Interviewer: The target is a DUF5105 domain-containing protein from Kineothrix: MIKYGKTLAICLAVLLMAGCGGPPAEKIEKARSVYSELVNRHNEVIEVYADVEDNSLDGELDGMAEKINLIGQQDVEQMSEEELDATIEELQANIAMYDGLLESIGQMRGIEPADNASSISVTIRNNTGVDLQEVYLYRASEESEKVNLAEDIGGLGGFGVLSIVNIYMTGEETVWHLEALDTGGKIIESADIGFDGYQNKEVTINMEYSFDSMEGWIELE

The starting minibinder is: GPKKKYKGEEELSDEELDEVMADIGDDVRGMSRLEAIAYSLAFIKEYFEDAPLEEVKRYVEKIAEKFEAVGAGSMASVLRMVIRRLEEEAQ

Here is the predicted structure of the unmutated complex.
């Protein structure tokens, strides 16, 4: 059983600020997007790595997490355009390193990616106002893979957000099921989500609820 | 905004408090916590208008308790912050 449990609370530290003589706003947005992708890739690697018995990557993952945090502390609005370009290239290089780590971890587990596999970066937002004890997102065909995403954080409060770095799909299975239960075990959300058309994109699943009807639903953005 | 106003002639019934709870909860859907606090404060001020502060605080606490009873502790926390904001404004 792998014991690397040092999940980073990596905040997106690149803030958009208006300033004379700074880089174009488009490039600042690109840097923010690429940084978010890097954070997502890190969390994906940590999640996959947790299931292997090999501890050989612990040190490398710690070093990469420290690098991500240092990059996130940089003030991109005070950079020249050339410095920002270099930062974006560094972020992209780190993403490529994580892709290599995913492949290596797959080899440790004896798992190889399917030919038609794709990924979706998912954020689950609790817009219900209800405190959720359990949150699940799993392939509709694979209920046995059900895992409480809120377990390690003790639940998902009424304004809380979960970031799920990547979910993997083959081209044949694009329907997933979302389920959320309150602290008393009452189902607040239960819905099939079709991810067809979202391959290699980012999606936010907004969990909604009406206190008048006492019914939940979801909205994708 | 509130659909009705507090009349002040009789105690609000449990049903009336449930209606206010549902109105607030549904109106703040999708807001951040800070937005929900600001909205709820404005909602409460409009609903209760000129009612005495201690009476308003009592009812808002009852609404917070109703949110807790339905598993919405985060909304109860929002309403308790509204109480704090009302107290600060009265100083």

Where do they meet?

Designer: On target strands and loops that offer aromatic rings at Phe159, Phe211 and Trp217, among acidic residues such as Asp131, Glu208 and Asp212. Residues numbered above 100 are the target's, and the rest are the binder's. Every structure and outcome here is a computed prediction, untested by experiment.

Interviewer: Suppose the binder acquires leucine in place of Ala36 and isoleucine in place of Ala72. Which way does binding move?

Designer: Downward, most likely, with no reliable pose predicted. Ala36 rests against the target's Phe159, and loop residue Ala72 against Phe211. Larger side chains may crowd those rings.

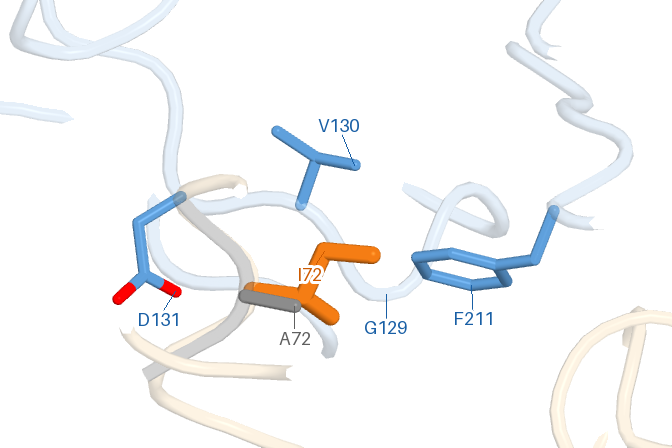
Isoleucine in place of Ala72, overlaid on the earlier pose near Asp131 and Phe211, with the old side chain gray, the new orange and target residues blue. In every panel, a dashed line is a polar contact in that particular model; only those that persist from model to model count as bonds in the text.

Interviewer: With aspartate in place of Glu9 and glutamate in place of Asp26, does it hold on as well?

Designer: No, less well, by prediction, and its placement becomes uncertain. Glu9 has no steady contact, but Asp26, in the first helix, hydrogen-bonds to the target's Ser210 and the backbone of Phe211 and Asp212. An extra carbon could overshoot those partners.

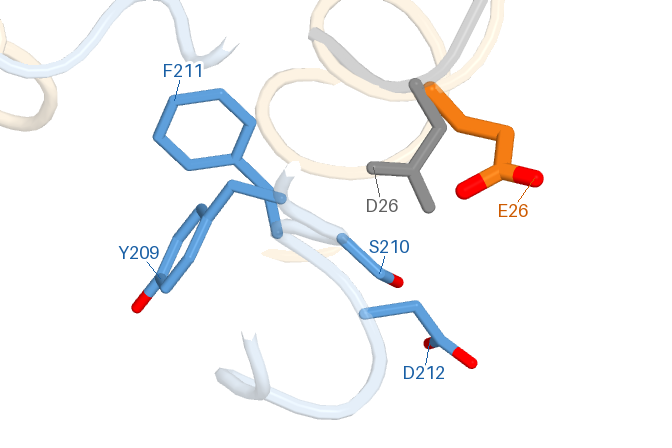
Glutamate in place of Asp26, overlaid on the earlier pose near Ser210, Phe211 and Asp212.

Interviewer: Were it to carry glutamate in place of Asp26 and serine in place of Phe67, how would it fare?

Designer: Likely worse, again without a dependable pose. Beyond lengthening Asp26, this removes a third-helix ring that lies against the target's Phe211, and small, polar serine is a poor substitute.

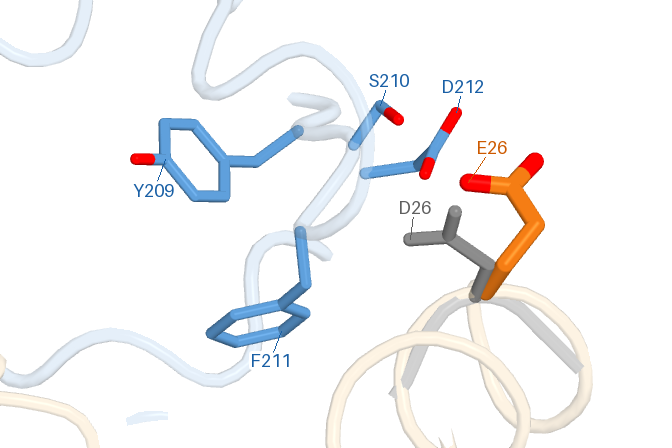
Glutamate in place of Asp26, overlaid on the earlier pose beside Tyr209 through Asp212.

Interviewer: Is alanine in place of Phe67, with glycine in place of Ser74, an upgrade or a downgrade?

Designer: A predicted downgrade, with no clear docking. The ring goes again, and so does the hydroxyl of Ser74, a fourth-helix residue that hydrogen-bonds to the target's Asp131 and Gly158 backbone. Either loss could matter.

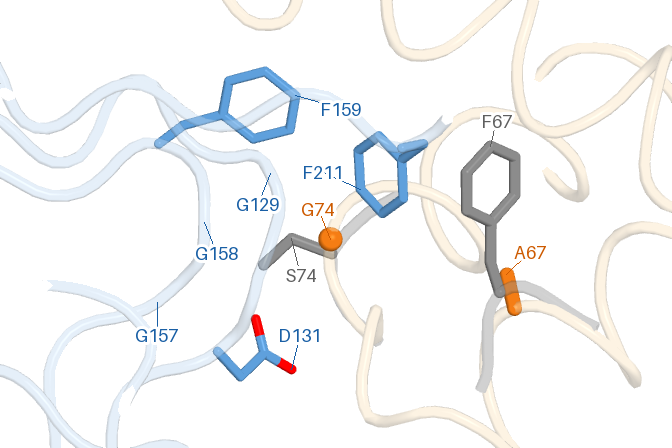
Alanine in place of Phe67 and glycine in place of Ser74, overlaid on the earlier pose near Asp131, Gly158 and Phe211.

Interviewer: Does valine in place of Ala72, with asparagine in place of Ser74, retain, exceed or fall short of the starting binding?

Designer: It falls short in the prediction, and no pose is convincing. Both add bulk where small residues meet the target's Phe211 and Gly158, suggesting limited room.

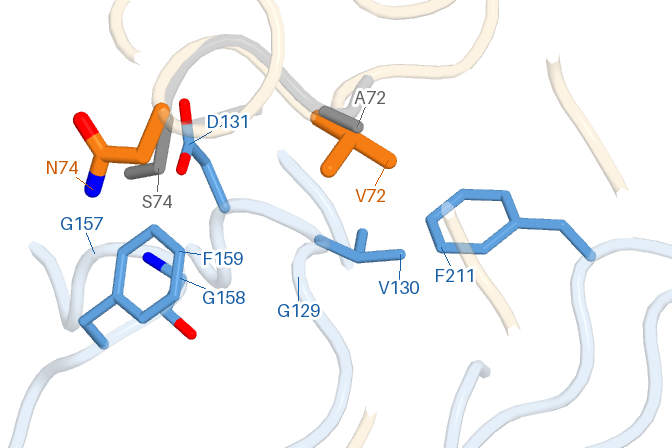
Valine in place of Ala72 and asparagine in place of Ser74, overlaid on the earlier pose near Gly158 and Phe211.

Interviewer: Where does binding go with proline in place of Ala22 and glutamate in place of Met81?

Designer: Upward, most likely, so this becomes the working design. Proline keeps alanine's contacts with the target's Phe211 and Asp212, and its rigid ring may fit them more snugly. Position 81 has no steady contact before or after, so the contacts don't settle the cause.

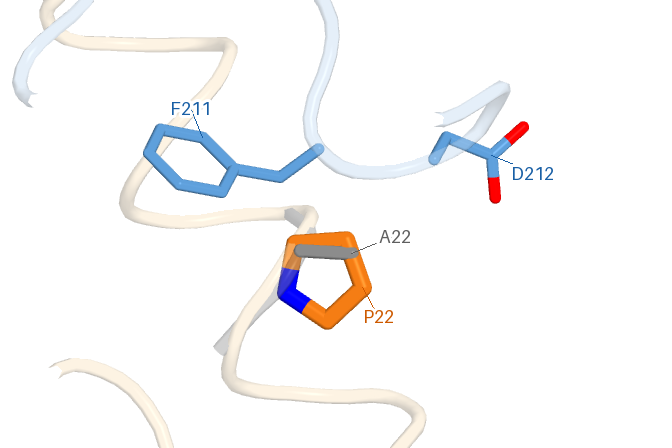
Proline in place of Ala22, beside Phe211 and Asp212.

Interviewer: Does the grip last with glutamate in place of Lys45 and asparagine in place of Gly71?

Designer: No, it is predicted to be far weaker, with no trustworthy pose. Loop residue Gly71 makes a backbone hydrogen bond with the target's Asp131, while Lys45, in the second helix, has no steady contact. This pairing cannot separate the charge reversal from the added side chain.

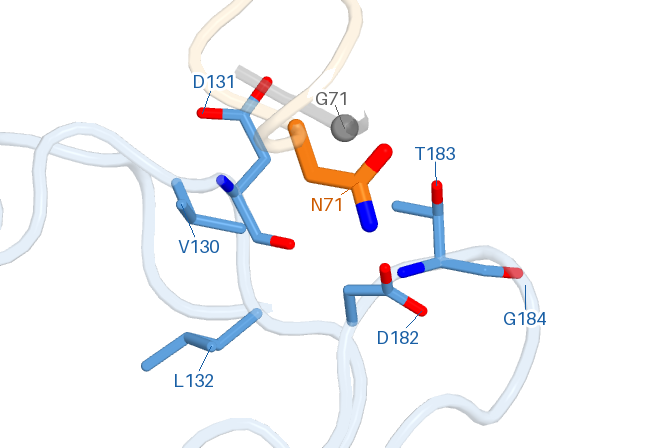
Asparagine in place of Gly71, overlaid on the earlier pose near Asp131, Asp182 and Thr183.

Interviewer: How would valine in place of Pro22 and glutamate in place of Ala72 fare?

Designer: Likely far worse, with the placement unresolved. Pro22 lies against the target's Phe211, and Ala72 now touches both Val130 and Phe211. Burying a carboxylate between those hydrophobic residues could be costly.

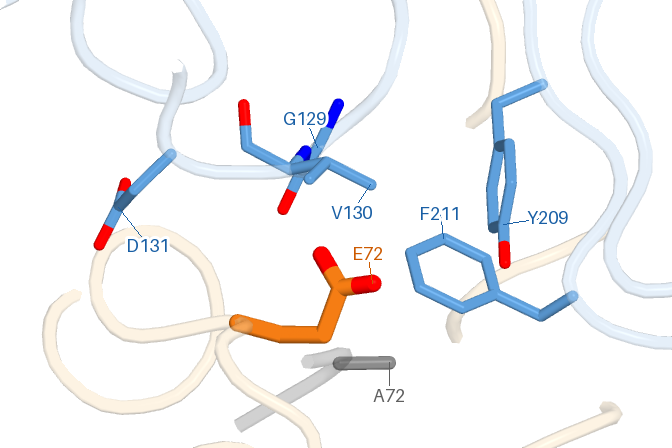
Glutamate in place of Ala72, near Val130 and Phe211.

Interviewer: Upgrade or downgrade: alanine in place of Val56 and asparagine in place of Gly71?

Designer: A predicted upgrade, and both changes join the working design. Asn71 keeps the backbone bond to the target's Asp131 and adds hydrogen bonds to Asp182 and Thr183, plausibly explaining the gain. Position 56 makes no steady contact either way. This also casts suspicion on Glu45 in the earlier pairing.

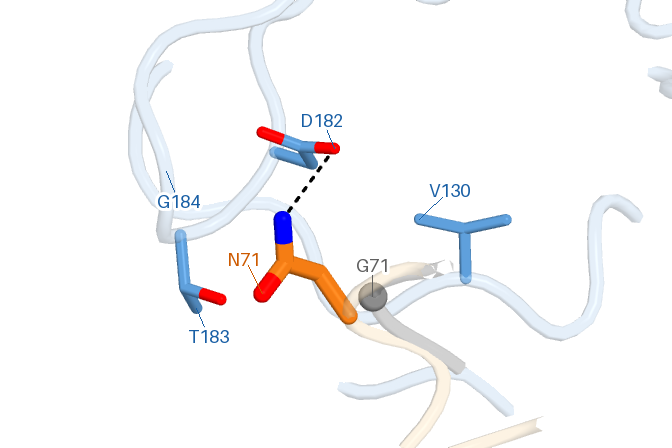
Asparagine in place of Gly71, beside Asp182 and Thr183.

Interviewer: Do glutamate in place of Arg29 and glycine in place of Ala72 match the working design?

Designer: They fall far short, by prediction, leaving no credible pose. Loop residue Arg29 forms a salt bridge with the target's Glu208 and leans on Trp217. Glutamate would bring repulsion instead, while glycine removes the methyl group touching Phe211.

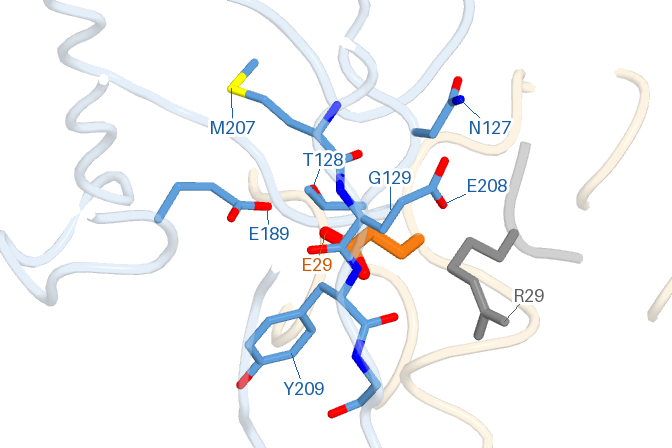
Glutamate in place of Arg29, overlaid on the earlier pose near Asn127 and Glu208.

Interviewer: Suppose it takes arginine in place of Pro22 and glycine in place of Asn71. Which way then?

Designer: Steeply downward, most likely. Arg22 gains a salt bridge with the target's Asp212, but the bonds to Asp182 and Thr183 disappear, as does the binder's Met21 contact with Phe211. The new charge pair apparently cannot compensate.

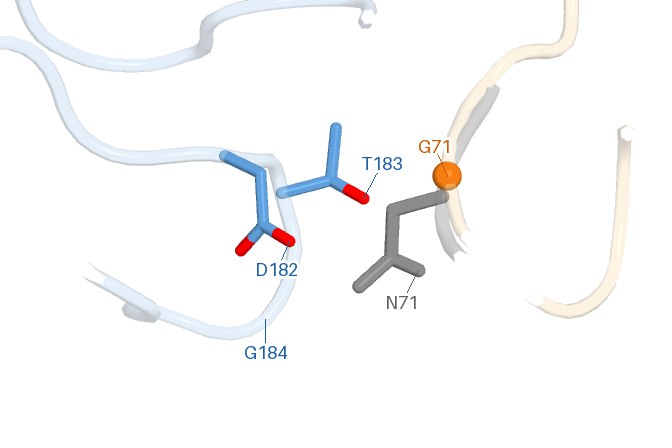
Glycine in place of Asn71, near Asp182 and Thr183.

Interviewer: Does it hold as well with phenylalanine in place of Gly25 and asparagine in place of Arg29?

Designer: No, far less well in the model, and the docking is doubtful. Gly25 only grazes the target's Phe211, yet there may be no room for a ring. Neutral asparagine also gives up the salt bridge to Glu208.

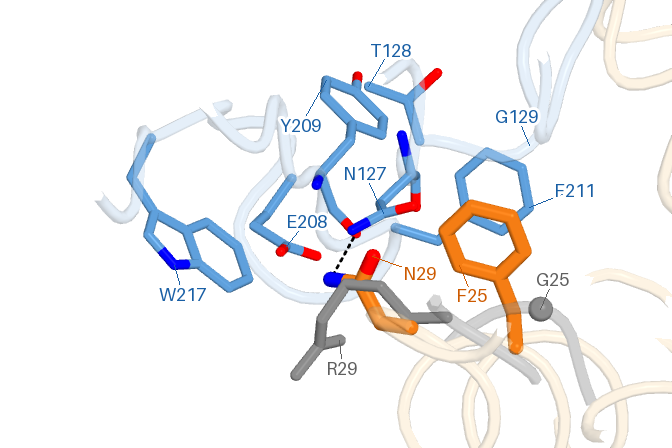
Phenylalanine in place of Gly25 and asparagine in place of Arg29, near Glu208, Phe211 and Trp217.

Interviewer: How would leucine in place of both Met21 and Met75 fare?

Designer: Likely far worse, with no settled pose. Met21 touches the target's Phe211, and Met75 its Gly129. Leucine is hydrophobic too, but its branched shape may not fit where flexible methionine does.

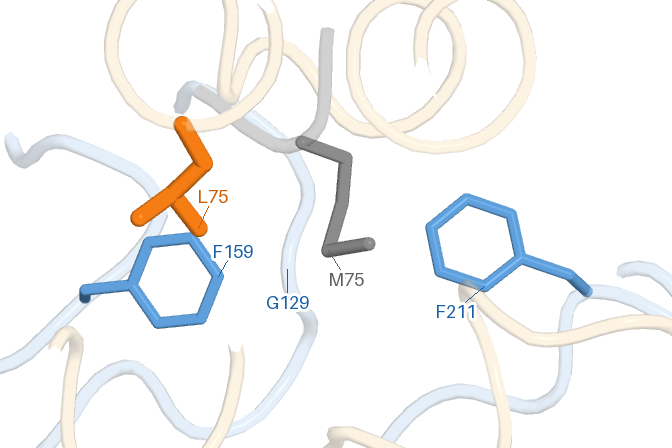
Leucine in place of Met75, overlaid on the earlier pose near Gly129, Phe159 and Phe211.

Interviewer: Is tyrosine in place of Arg29, with lysine in place of Ser74, a step up or down?

Designer: A large predicted step down, without a reliable placement. Tyrosine cannot form a salt bridge with the target's Glu208. Lysine might suit Asp131 in charge, but is probably too long to reproduce serine's close hydrogen bonds.

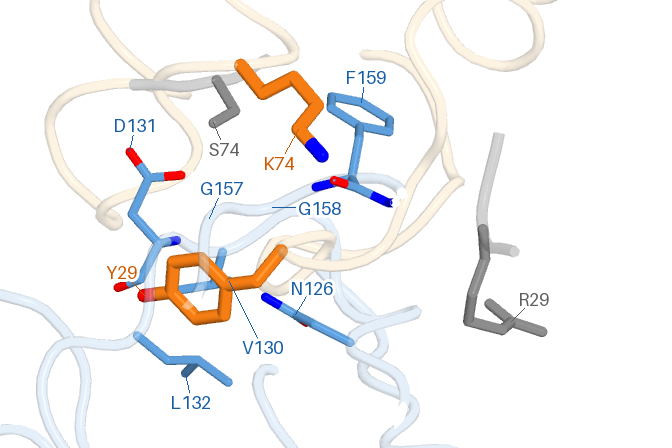
Tyrosine in place of Arg29 and lysine in place of Ser74, overlaid on the earlier pose near Asp131, Gly158 and Phe159.

Interviewer: Do methionine in place of Pro22 and aspartate in place of Asn71 retain the binding?

Designer: They are predicted to fall far short. Met22 keeps proline's contacts, and Asp71 hydrogen-bonds to the target's Thr183 and Gly184 backbone. However, it puts negative charge beside Asp182, a plausible penalty, and the binder's Asp26 no longer nestles against Ser210.

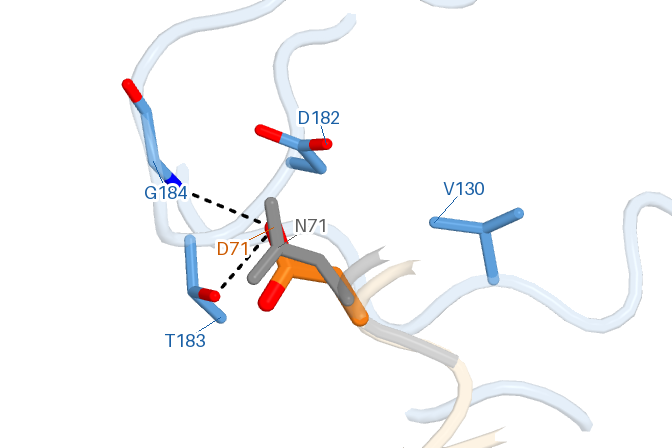
Aspartate in place of Asn71, beside Asp182, Thr183 and Gly184.

Interviewer: Where does binding move with aspartate in place of Pro22 and histidine in place of Phe67?

Designer: Sharply downward, most likely. Asp22 sits near the like-charged Asp212 of the target, and positions 21, 22 and 67 all lose Phe211. Asp26 also lets go of Ser210. New contacts from Val28 to Phe159 and Arg29 to the Thr128 backbone suggest a shifted binder.

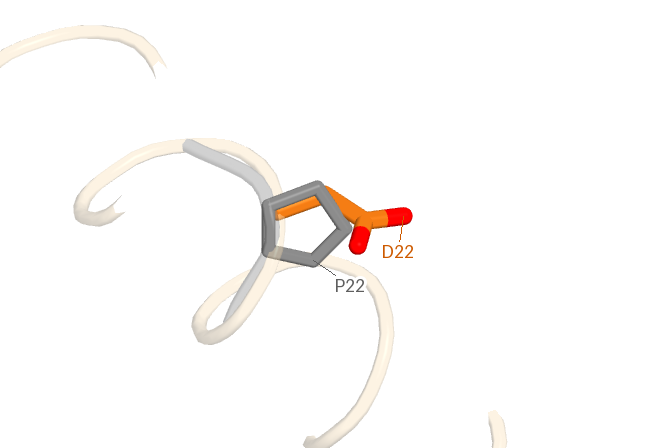
Aspartate in place of Pro22, with the old binder overlaid on the new pose and no target residue close enough to draw.

Interviewer: With tryptophan in place of Tyr6 and glutamate in place of Leu34, does it hold on as well?

Designer: Yes, and even better, by prediction, so both enter the working design. Neither loop position 6 nor second-helix position 34 steadily touches the target before or after, so the contacts leave this unexplained.

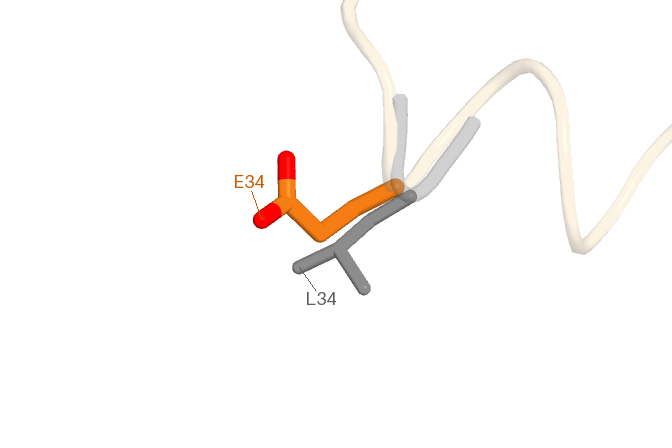
Glutamate in place of Leu34, with no target residue close enough to draw.

Interviewer: How would tryptophan in place of Asp26 and lysine in place of Arg29 fare?

Designer: Likely far worse. Trp26 reaches the target's Trp217 but forfeits the hydrogen bonds to Ser210 and Phe211. Lys29 keeps the Glu208 salt bridge but loses arginine's packing against Asn127, Glu208 and Trp217. The binder's Val70 gains a contact with Met214, apparently too little in exchange.

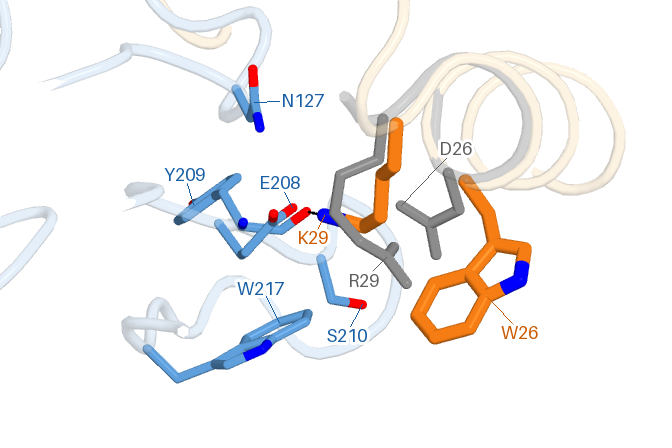
Tryptophan in place of Asp26 and lysine in place of Arg29, near Glu208, Ser210 and Trp217, with the old binder overlaid on the new pose.

Interviewer: Which candidate comes out best overall?

Designer: The one carrying Trp6, Pro22, Glu34, Ala56, Asn71 and Glu81, predicted to bind far better than the start, with a confidently modelled interface: GPKKKWKGEEELSDEELDEVMPDIGDDVRGMSREEAIAYSLAFIKEYFEDAPLEEAKRYVEKIAEKFEAVNAGSMASVLREVIRRLEEEAQ

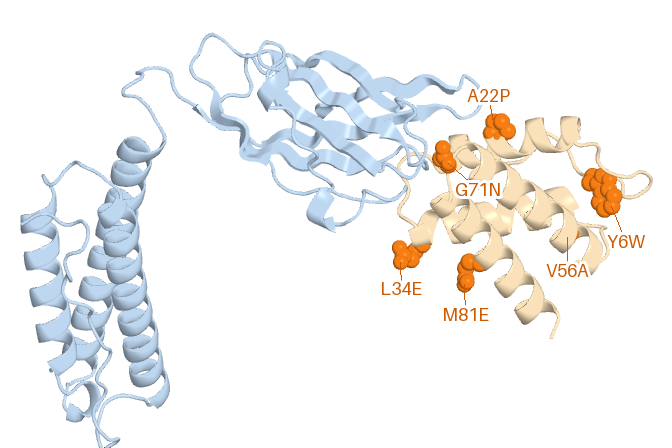
The final complex, with the target pale blue, the binder pale orange and side chains that differ from the start as orange spheres.

Interviewer: What does this target want from a binder?

Designer: The predictions favor hydrophobic cover for its Phe211, from Met21, Pro22, Phe67, Val70 and a small Ala72, and for its Phe159, from Arg33, Ala36, Met75 and Val78. They favor precisely sized polar partners: Asp26 for Ser210 and the neighboring backbone, Arg29 for Glu208 and Trp217, neutral Asn71 for Asp182 and Thr183, and Ser74 for Asp131 and Gly158.

They disfavor extra bulk at 26, 72 and 74, losing the phenylalanine at 67, and acidic residues facing Asp182, Glu208 or Asp212. Since every candidate pairs two changes, each single preference remains an inference.